# Fitting a minibinder to a minor capsid protein

The binder covers a largely hydrophobic surface of a minor capsid protein, where the target's N-terminal helix lies beside a set of strands carrying both nonpolar and charged side chains. The binder itself is a 63-residue pair of helices.

Target sequence: MAGQLDTVLKNVAKQVVSQLGNALDSSIIYTRKGISSYDTDSGEYITIDTTYEIKVPIEFVQSSEESGFQENIARLYITPDLIGDSQPLLQDEITLTFSGSTRGAKITDIRTLKGAQEYLFRIDVIF

Starting binder: SSSSEEERREKREKIMKEFVEAPKVMEKIIKVEQSPESDREELKKLIKDFKEIIERLIKLIEN

A model of the two together, with the target as the first chain:
């Protein structure tokens, strides 16, 4: 019983995020930084980053009532399959794409909706 | 035309407004389901609410 609900929630999140990302034409570049490893072919240490170019819903959030400050805050909704069935890390890098223009963003918060499996990551960024 | 662009913006806003409610309901479903004294009637209501949100979203996307 719990396994069936768990699977349904996971699958619905996957479908909805994909459909919304496409329908809203909202995309990001998600980068997982590699670690340094020795490459026997070159004889040098190298790092290989993993990038995911994905379409996901983006919620632009207004800053708090603190006067004098405007923070550019966005909330991203990402399912695990979109980032290689991995979990987001605070050091991961995100680039937001706006109608042919790009903005670097820094992850400030990660919230995971899960039961037995992870269904959805809610990632807050500043940009 | 500017009318067409305004229609697209209104559609995107409506879709996003509906969508942000879905994770909130999902979180409630998870909490109720994980409760030792799981309330079956509350769980049924939340699942119904979730399905209705998803149905409205699909309609908005298809139009």
């Amino acid at each position: 019983m719990a396994g069936q609900l768990d699977t349904v929630l996971k699958n619905v999140a996957k479908q909805v995020v994909s459909q919304l990302g496409n329908a809203l034409d909202s995309s990001i570049i998600y980068t997982r930084k590699g670690i340094s490893s020795y490459d026997t072919d070159s004889g040098e240490y190298i790092t290989i980053d993993t990038t995911y170019e994905i379409k996901v819903p983006i919620e632009f959030v207004q800053s708090s009532e603190e006067s004098g400050f405007q923070e550019n805050i966005a909330r991203l909704y990402i399912t695990p399959d979109l980032i290689g069935d991995s979990q987001p890390l605070l050091q991961d890098e995100i680039t937001l794409t706006f109608s042919g223009s790009t903005r670097g963003a820094k992850i400030t918060d990660i919230r995971t909706l899960k039961g037995a499996q992870e269904y959805l990551f809610r990632i807050d960024v500043i940009f | 035309s500017s009318s067409s662009e305004e229609e697209r913006r209104e559609k995107r806003e409506k879709i996003m407004k509906e969508f942000v409610e879905a994770p909130k309901v999902m979180e409630k479903i998870i909490k109720v389901e994980q409760s030792p004294e799981s309330d079956r009637e509350e769980l049924k209501k939340l699942i119904k609410d979730f399905k209705e949100i998803i149905e409205r979203l699909i309609k908005l996307i298809e139009n």

All structures and outcomes here are computed, with each mutation's effect inferred from a predicted interface and never measured. Every variant mutates the working design, the best binder so far.

## Variant 1

Is I30T with L57Q better than the working design, worse, or tied?

Far worse, by prediction, with no reliable pose. Binder I30 rests against target L113, K114 and Y119, while binder L57 grazes target V16 and L20. Both replacements bring polar groups to greasy surfaces, so either could be responsible.

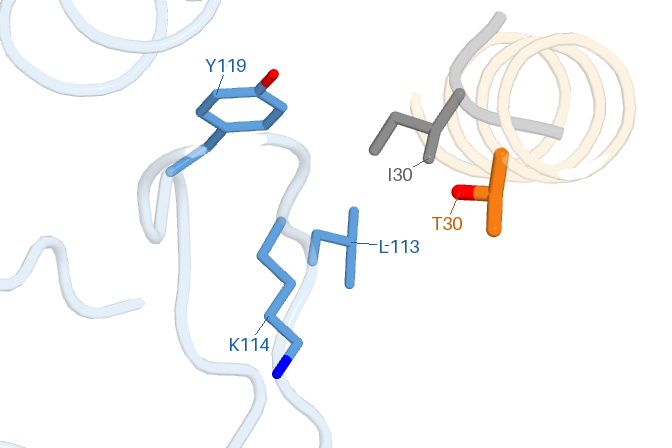
I30T overlaid on the earlier pose near target L113, K114 and Y119, with the old side chain gray, the new one orange and target residues blue. These views use one predicted model apiece and draw its polar contacts as dashes; the discussion ignores those that don't recur across predictions.

## Variant 2

True or false: would F19L with E27Q outperform the working design?

False: it is predicted to underperform, and its placement is uncertain. Binder F19 spans target V16, L20, P57 and Y77, which the smaller leucine may cover less fully. Glutamine also lacks the charge behind binder E27's salt bridge to target R111.

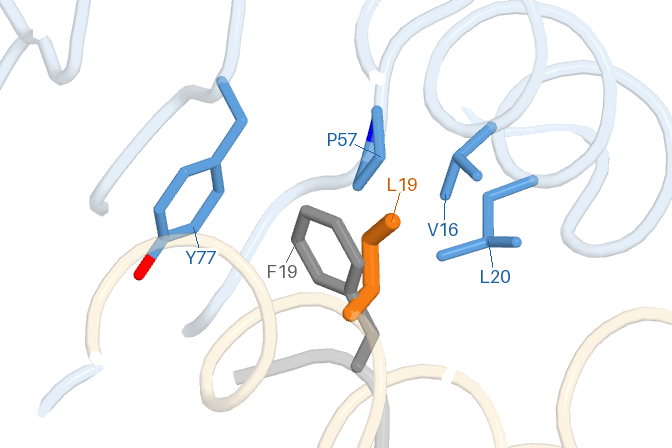
F19L overlaid on the earlier pose, beside target V16, L20, P57 and Y77.

## Variant 3

Which binds more strongly, the R12L and L57V variant or the working design?

The working design, in the model, which cannot dock the variant confidently. Binder R12 packs against target L24, and L57 lightly touches the same helix. Leucine should suit such a neighbor, so the contacts offer no clear explanation.

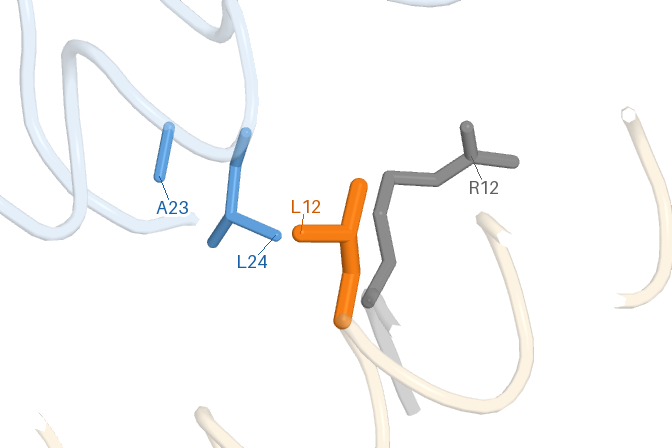
R12L with target A23 and L24.

## Variant 4

What happens to binding with I29Y and F50I?

Predicted binding falls sharply, and no dependable pose emerges. Binder I29 only brushes target L5 and L9, whereas F50, on the binder's second helix, packs against target L9 and V12. Losing that ring may leave a gap, or tyrosine may crowd position 29.

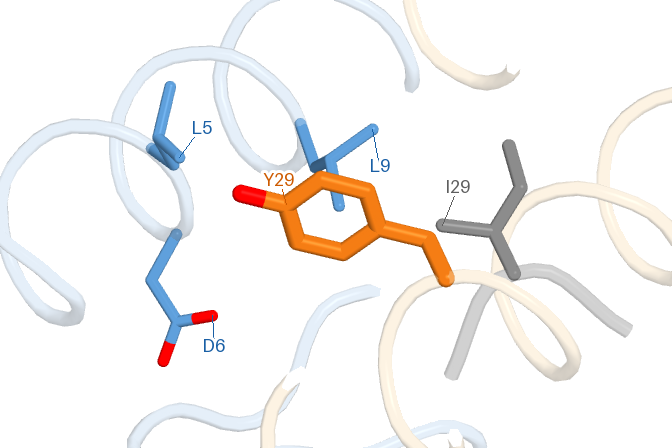
I29Y with target L5, D6 and L9.

## Variant 5

Better, worse or level: where do M26Y and Q34T land?

Worse, the prediction says, with the binder's position unresolved. Binder M26 bridges target L9 on the helix and L113 and Y119 on the strands, a space that may suit flexible methionine better than a rigid ring. Binder Q34 only skims target K114 and G115, but its replacement could also matter.

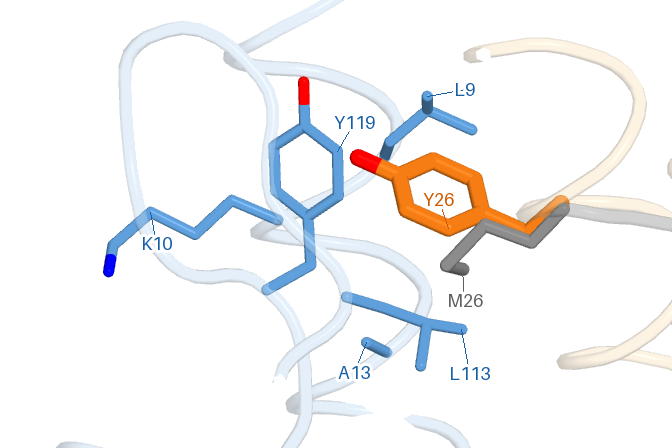
M26Y overlaid on the earlier pose, among target L9, K10, A13, L113 and Y119.

## Variant 6

Is it true that I30D with I58H would beat the working design?

No, it is expected to fall far short, and it has no trustworthy pose. Aspartate puts a charge where binder I30 meets target L113, K114 and Y119, and burying it would probably be costly. Histidine simultaneously replaces binder I58, which grazes target Q19.

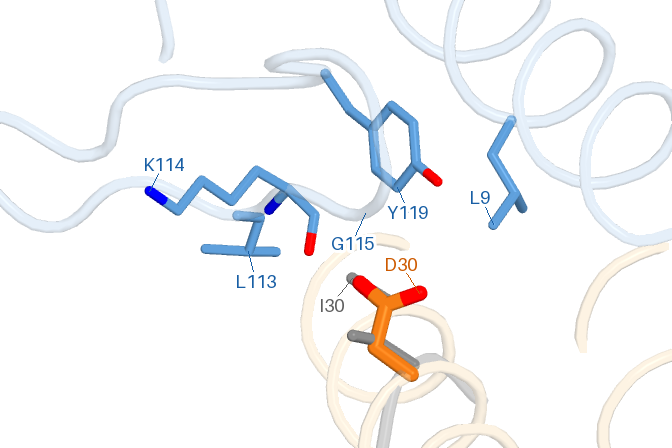
I30D overlaid on the earlier pose, near target L9, L113, K114, G115 and Y119.

## Variant 7

How does M16F with I30E rank against the working design?

The working design is predicted to bind more strongly, and the variant docks ambiguously. Binder M16 lies across target P57, I58, E59 and Y77, where a stiff ring may fit poorly. Glutamate is another polar replacement for binder I30, and each has accompanied a loss, though always alongside another mutation.

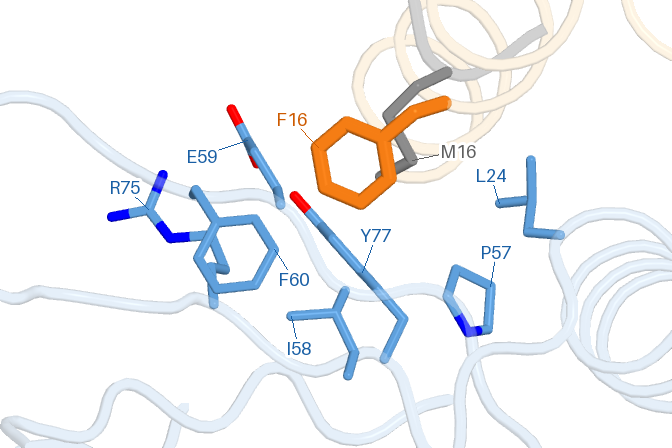
M16F overlaid on the earlier pose, near target L24, P57, I58, E59, F60, R75 and Y77.

## Variant 8

Suppose F19Y and I29A go in: how does binding respond?

Modelled binding drops steeply, leaving no convincing pose. Tyrosine adds a hydroxyl where binder F19 nestles among target V16, L20, P57 and Y77, perhaps without a hydrogen-bond partner. Alanine trims binder I29, near target L5 and L9, and might loosen the binder's own core.

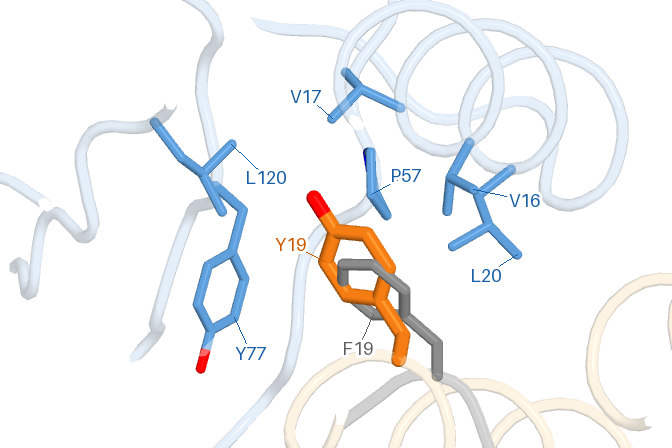
F19Y with target V16, V17, L20, P57, Y77 and L120.

## Variant 9

Does E27K with I47A count as better, worse or a tie?

Worse, as computed, and the pose is unreliable. Lysine reverses the charge that pairs binder E27 with target R111, plausibly turning attraction into repulsion. Alanine also shortens binder I47, which just reaches target L5.

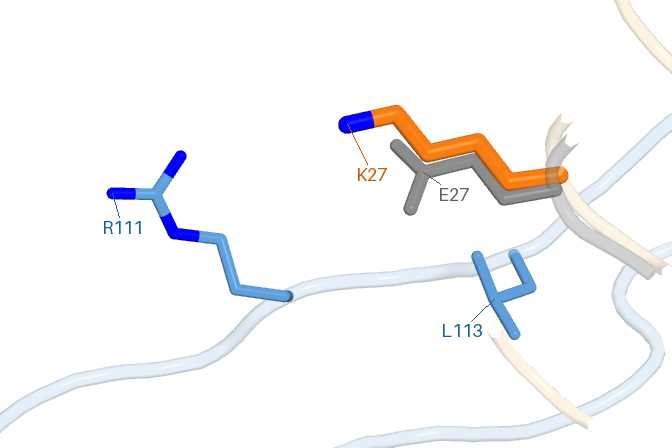
E27K with target R111 and L113.

## Variant 10

E37N with I58F would outdo the working design: true or false?

True, and by a wide predicted margin. Where binder I58 only grazes target Q19, F58 packs against Q15, V16 and Q19. Binder position 37, in the loop, makes no lasting target contact before or after, and binder E33 loses its hold on target L5.

The ring's broader coverage of the target helix is the likelier explanation, although neither mutation is tested alone. Both enter the working design.

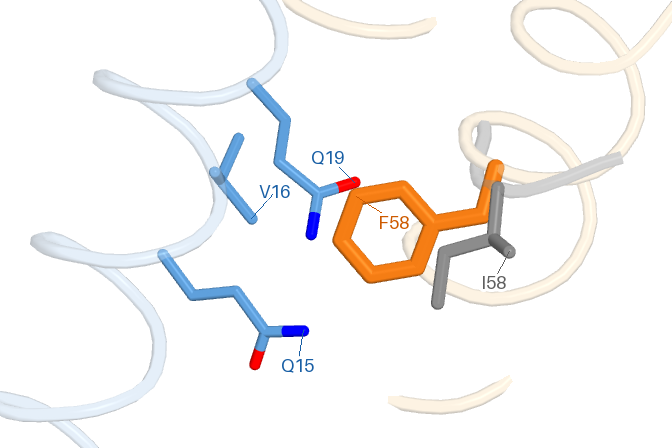
I58F with target Q15, V16 and Q19.

## Variant 11

Which holds the target more tightly, the I29F and L57F variant or the updated working design?

The working design, by a large computed margin, while the variant finds no settled pose. Binder L57 now packs against target L20, and I29 lightly touches target L5 and L9. Rings at these positions may be too bulky for the interface or the binder's own packing.

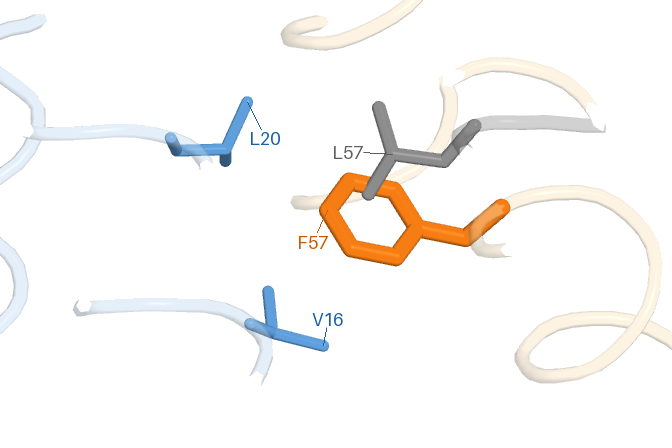
L57F with target V16 and L20.

## Variant 12

What does I15M alone do to binding?

Predicted binding increases. Binder I15 packs against target L20 and L24, while M15 keeps L20 and trades L24 for A23. Binder I61 also gains contact with target Q19. Unbranched, flexible methionine may settle more easily against this end of the target helix. M15 joins the working design.

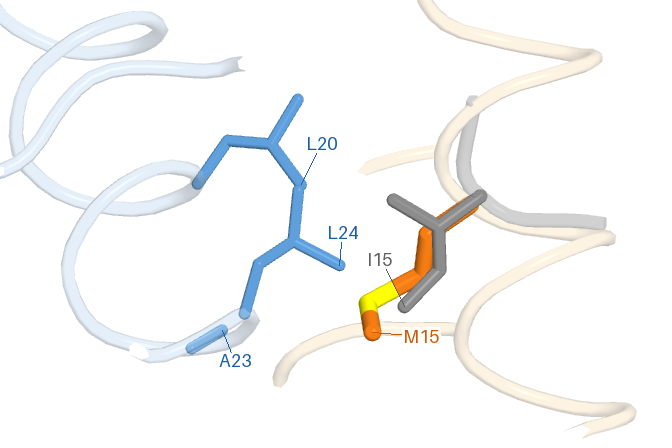
I15M with target L20, A23 and L24.

## Variant 13

Is F50L an improvement, a setback or a tie?

A predicted setback. Binder F50 packs against target L9 and V12, but leucine only grazes L9. The binder's first helix gains contacts with target L5, L9 and V17 while losing some with A23, E59 and Y77. Since this mutation stands alone, it suggests that position 50 needs the ring's reach as well as hydrophobicity.

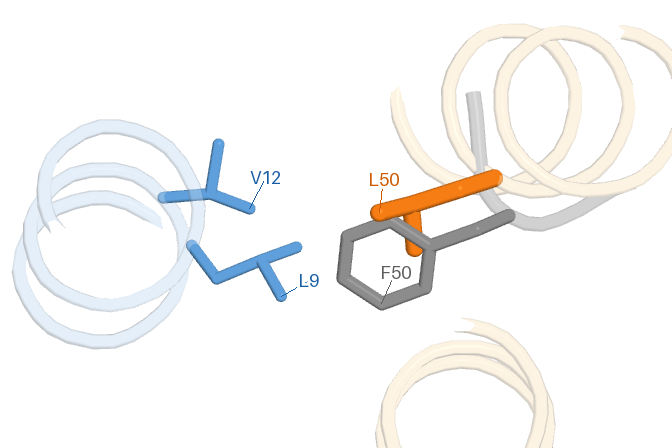
F50L with target L9 and V12.

## Variant 14

Would it be true to say that E27N with F50L outperforms the working design?

No, it is predicted to underperform badly. Binder L50 again only brushes target L9, with the same shifts elsewhere. Binder N27 packs against target L113 but gives up the salt bridge to R111. The loss exceeds that of F50L alone, suggesting that the charge pair contributes.

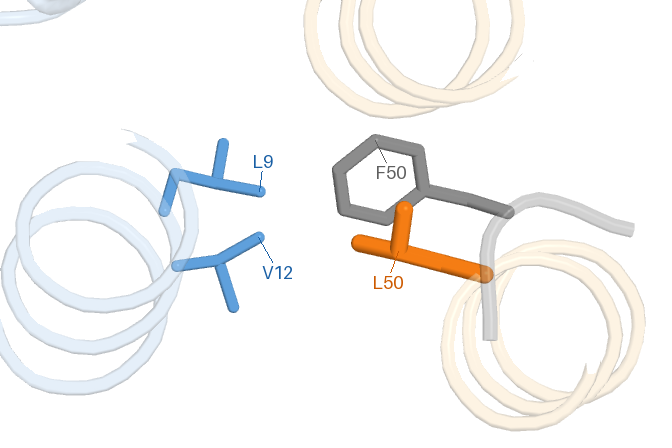
F50L, here paired with E27N, beside target L9 and V12.

## Variant 15

Between Q34H and the working design, which is the stronger binder?

The working design, according to the model. Binder Q34 skims target K114 and G115, and histidine similarly skims G115 and A116. Elsewhere the binder gains contacts with target A2, L5 and L9 and loses some with M1, A23 and Y77. These mixed changes do not clearly explain the decline.

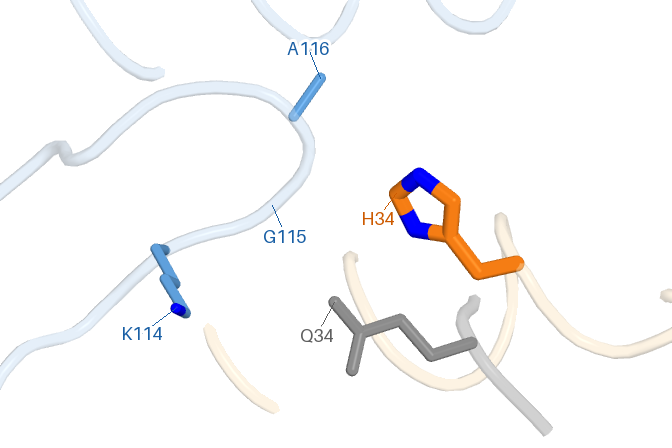
Q34H with target K114, G115 and A116.

## Variant 16

If I30W and F50H are introduced, where does binding go?

Far down, by prediction. Binder I30 contacts target M1, L113, K114 and Y119, whereas tryptophan lies against L5, D6, L9 and G115, leaving the strand contacts behind. Binder H50, smaller and more polar than phenylalanine, only grazes target L9 and V12. Either loss of packing could hurt, despite a new contact between binder I47 and target L5.

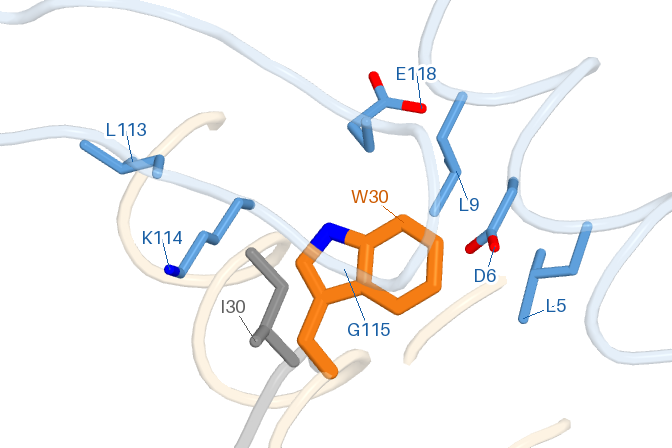
I30W with target L5, D6, L9, L113, K114, G115 and E118.

## Variant 17

Should V20N with I29V be called better, worse or even?

Much worse, as modelled, with no secure pose. Binder V20 packs against target E59, and asparagine is both more polar and poorly suited to a helix. Valine shortens binder I29 near target L5 and L9. Every replacement at position 29 accompanies a large loss, but none is isolated.

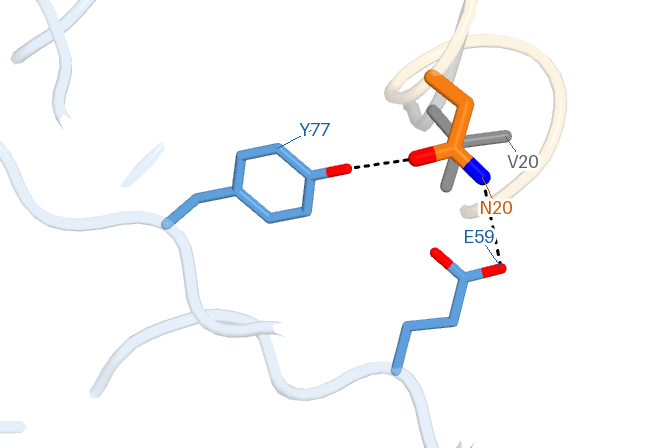
V20N with target E59 and Y77.

## Variant 18

True or false: does P23V with L57V surpass the working design?

True, it is predicted to do better. Binder V23 keeps proline's contacts with target Y77 and L120, and restores a backbone NH that may steady the first helix. Binder V57 gives up packing on target L20 and only brushes V16. Elsewhere, binder F19 gains target V17 and I47 gains L5, while M15 loses A23 and I30 loses M1.

L57V also appears in the weaker variant 3, so credit cannot be assigned with confidence. Both mutations are kept.

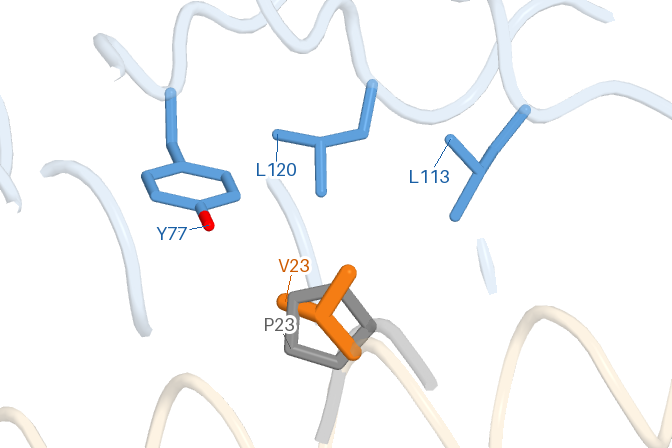
P23V with target Y77, L113 and L120.

## What does this target want from a binder?

The best design carries I15M, P23V, E37N, L57V and I58F. It ranks far above the start in predicted binding, with a confidently modelled interface.

Final binder: SSSSEEERREKREKMMKEFVEAVKVMEKIIKVEQSPNSDREELKKLIKDFKEIIERVFKLIEN

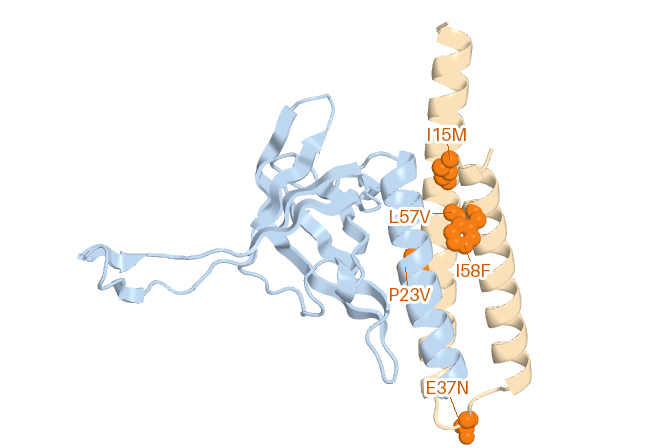
The final complex, with the target pale blue, the binder pale orange and side chains that differ from the start as orange spheres.

Along the target helix, the predictions favor continuous nonpolar cover. Binder F50 meets L9 and V12, and F58 meets Q15, V16 and Q19, supported by binder I47, I54 and I61. Flexible binder M15 covers target L20. Single mutations support phenylalanine over leucine at position 50 and methionine over isoleucine at 15.

Toward the strands, they favor keeping binder M16 and F19 against target P57 and Y77, small nonpolar side chains at binder positions 20 and 23, and binder M26 and I30 against target L113 and Y119. Binder E27 supplies a negative charge for target R111, and binder Q34 hydrogen-bonds to the backbone of target K114 in the final model.

The predictions disfavor shrinking binder F50, putting histidine at 34 and removing the charge at 27. On the weaker evidence of paired mutations, they also discourage polar or oversized residues at binder positions 30 and 57, and replacing binder F19 or I29.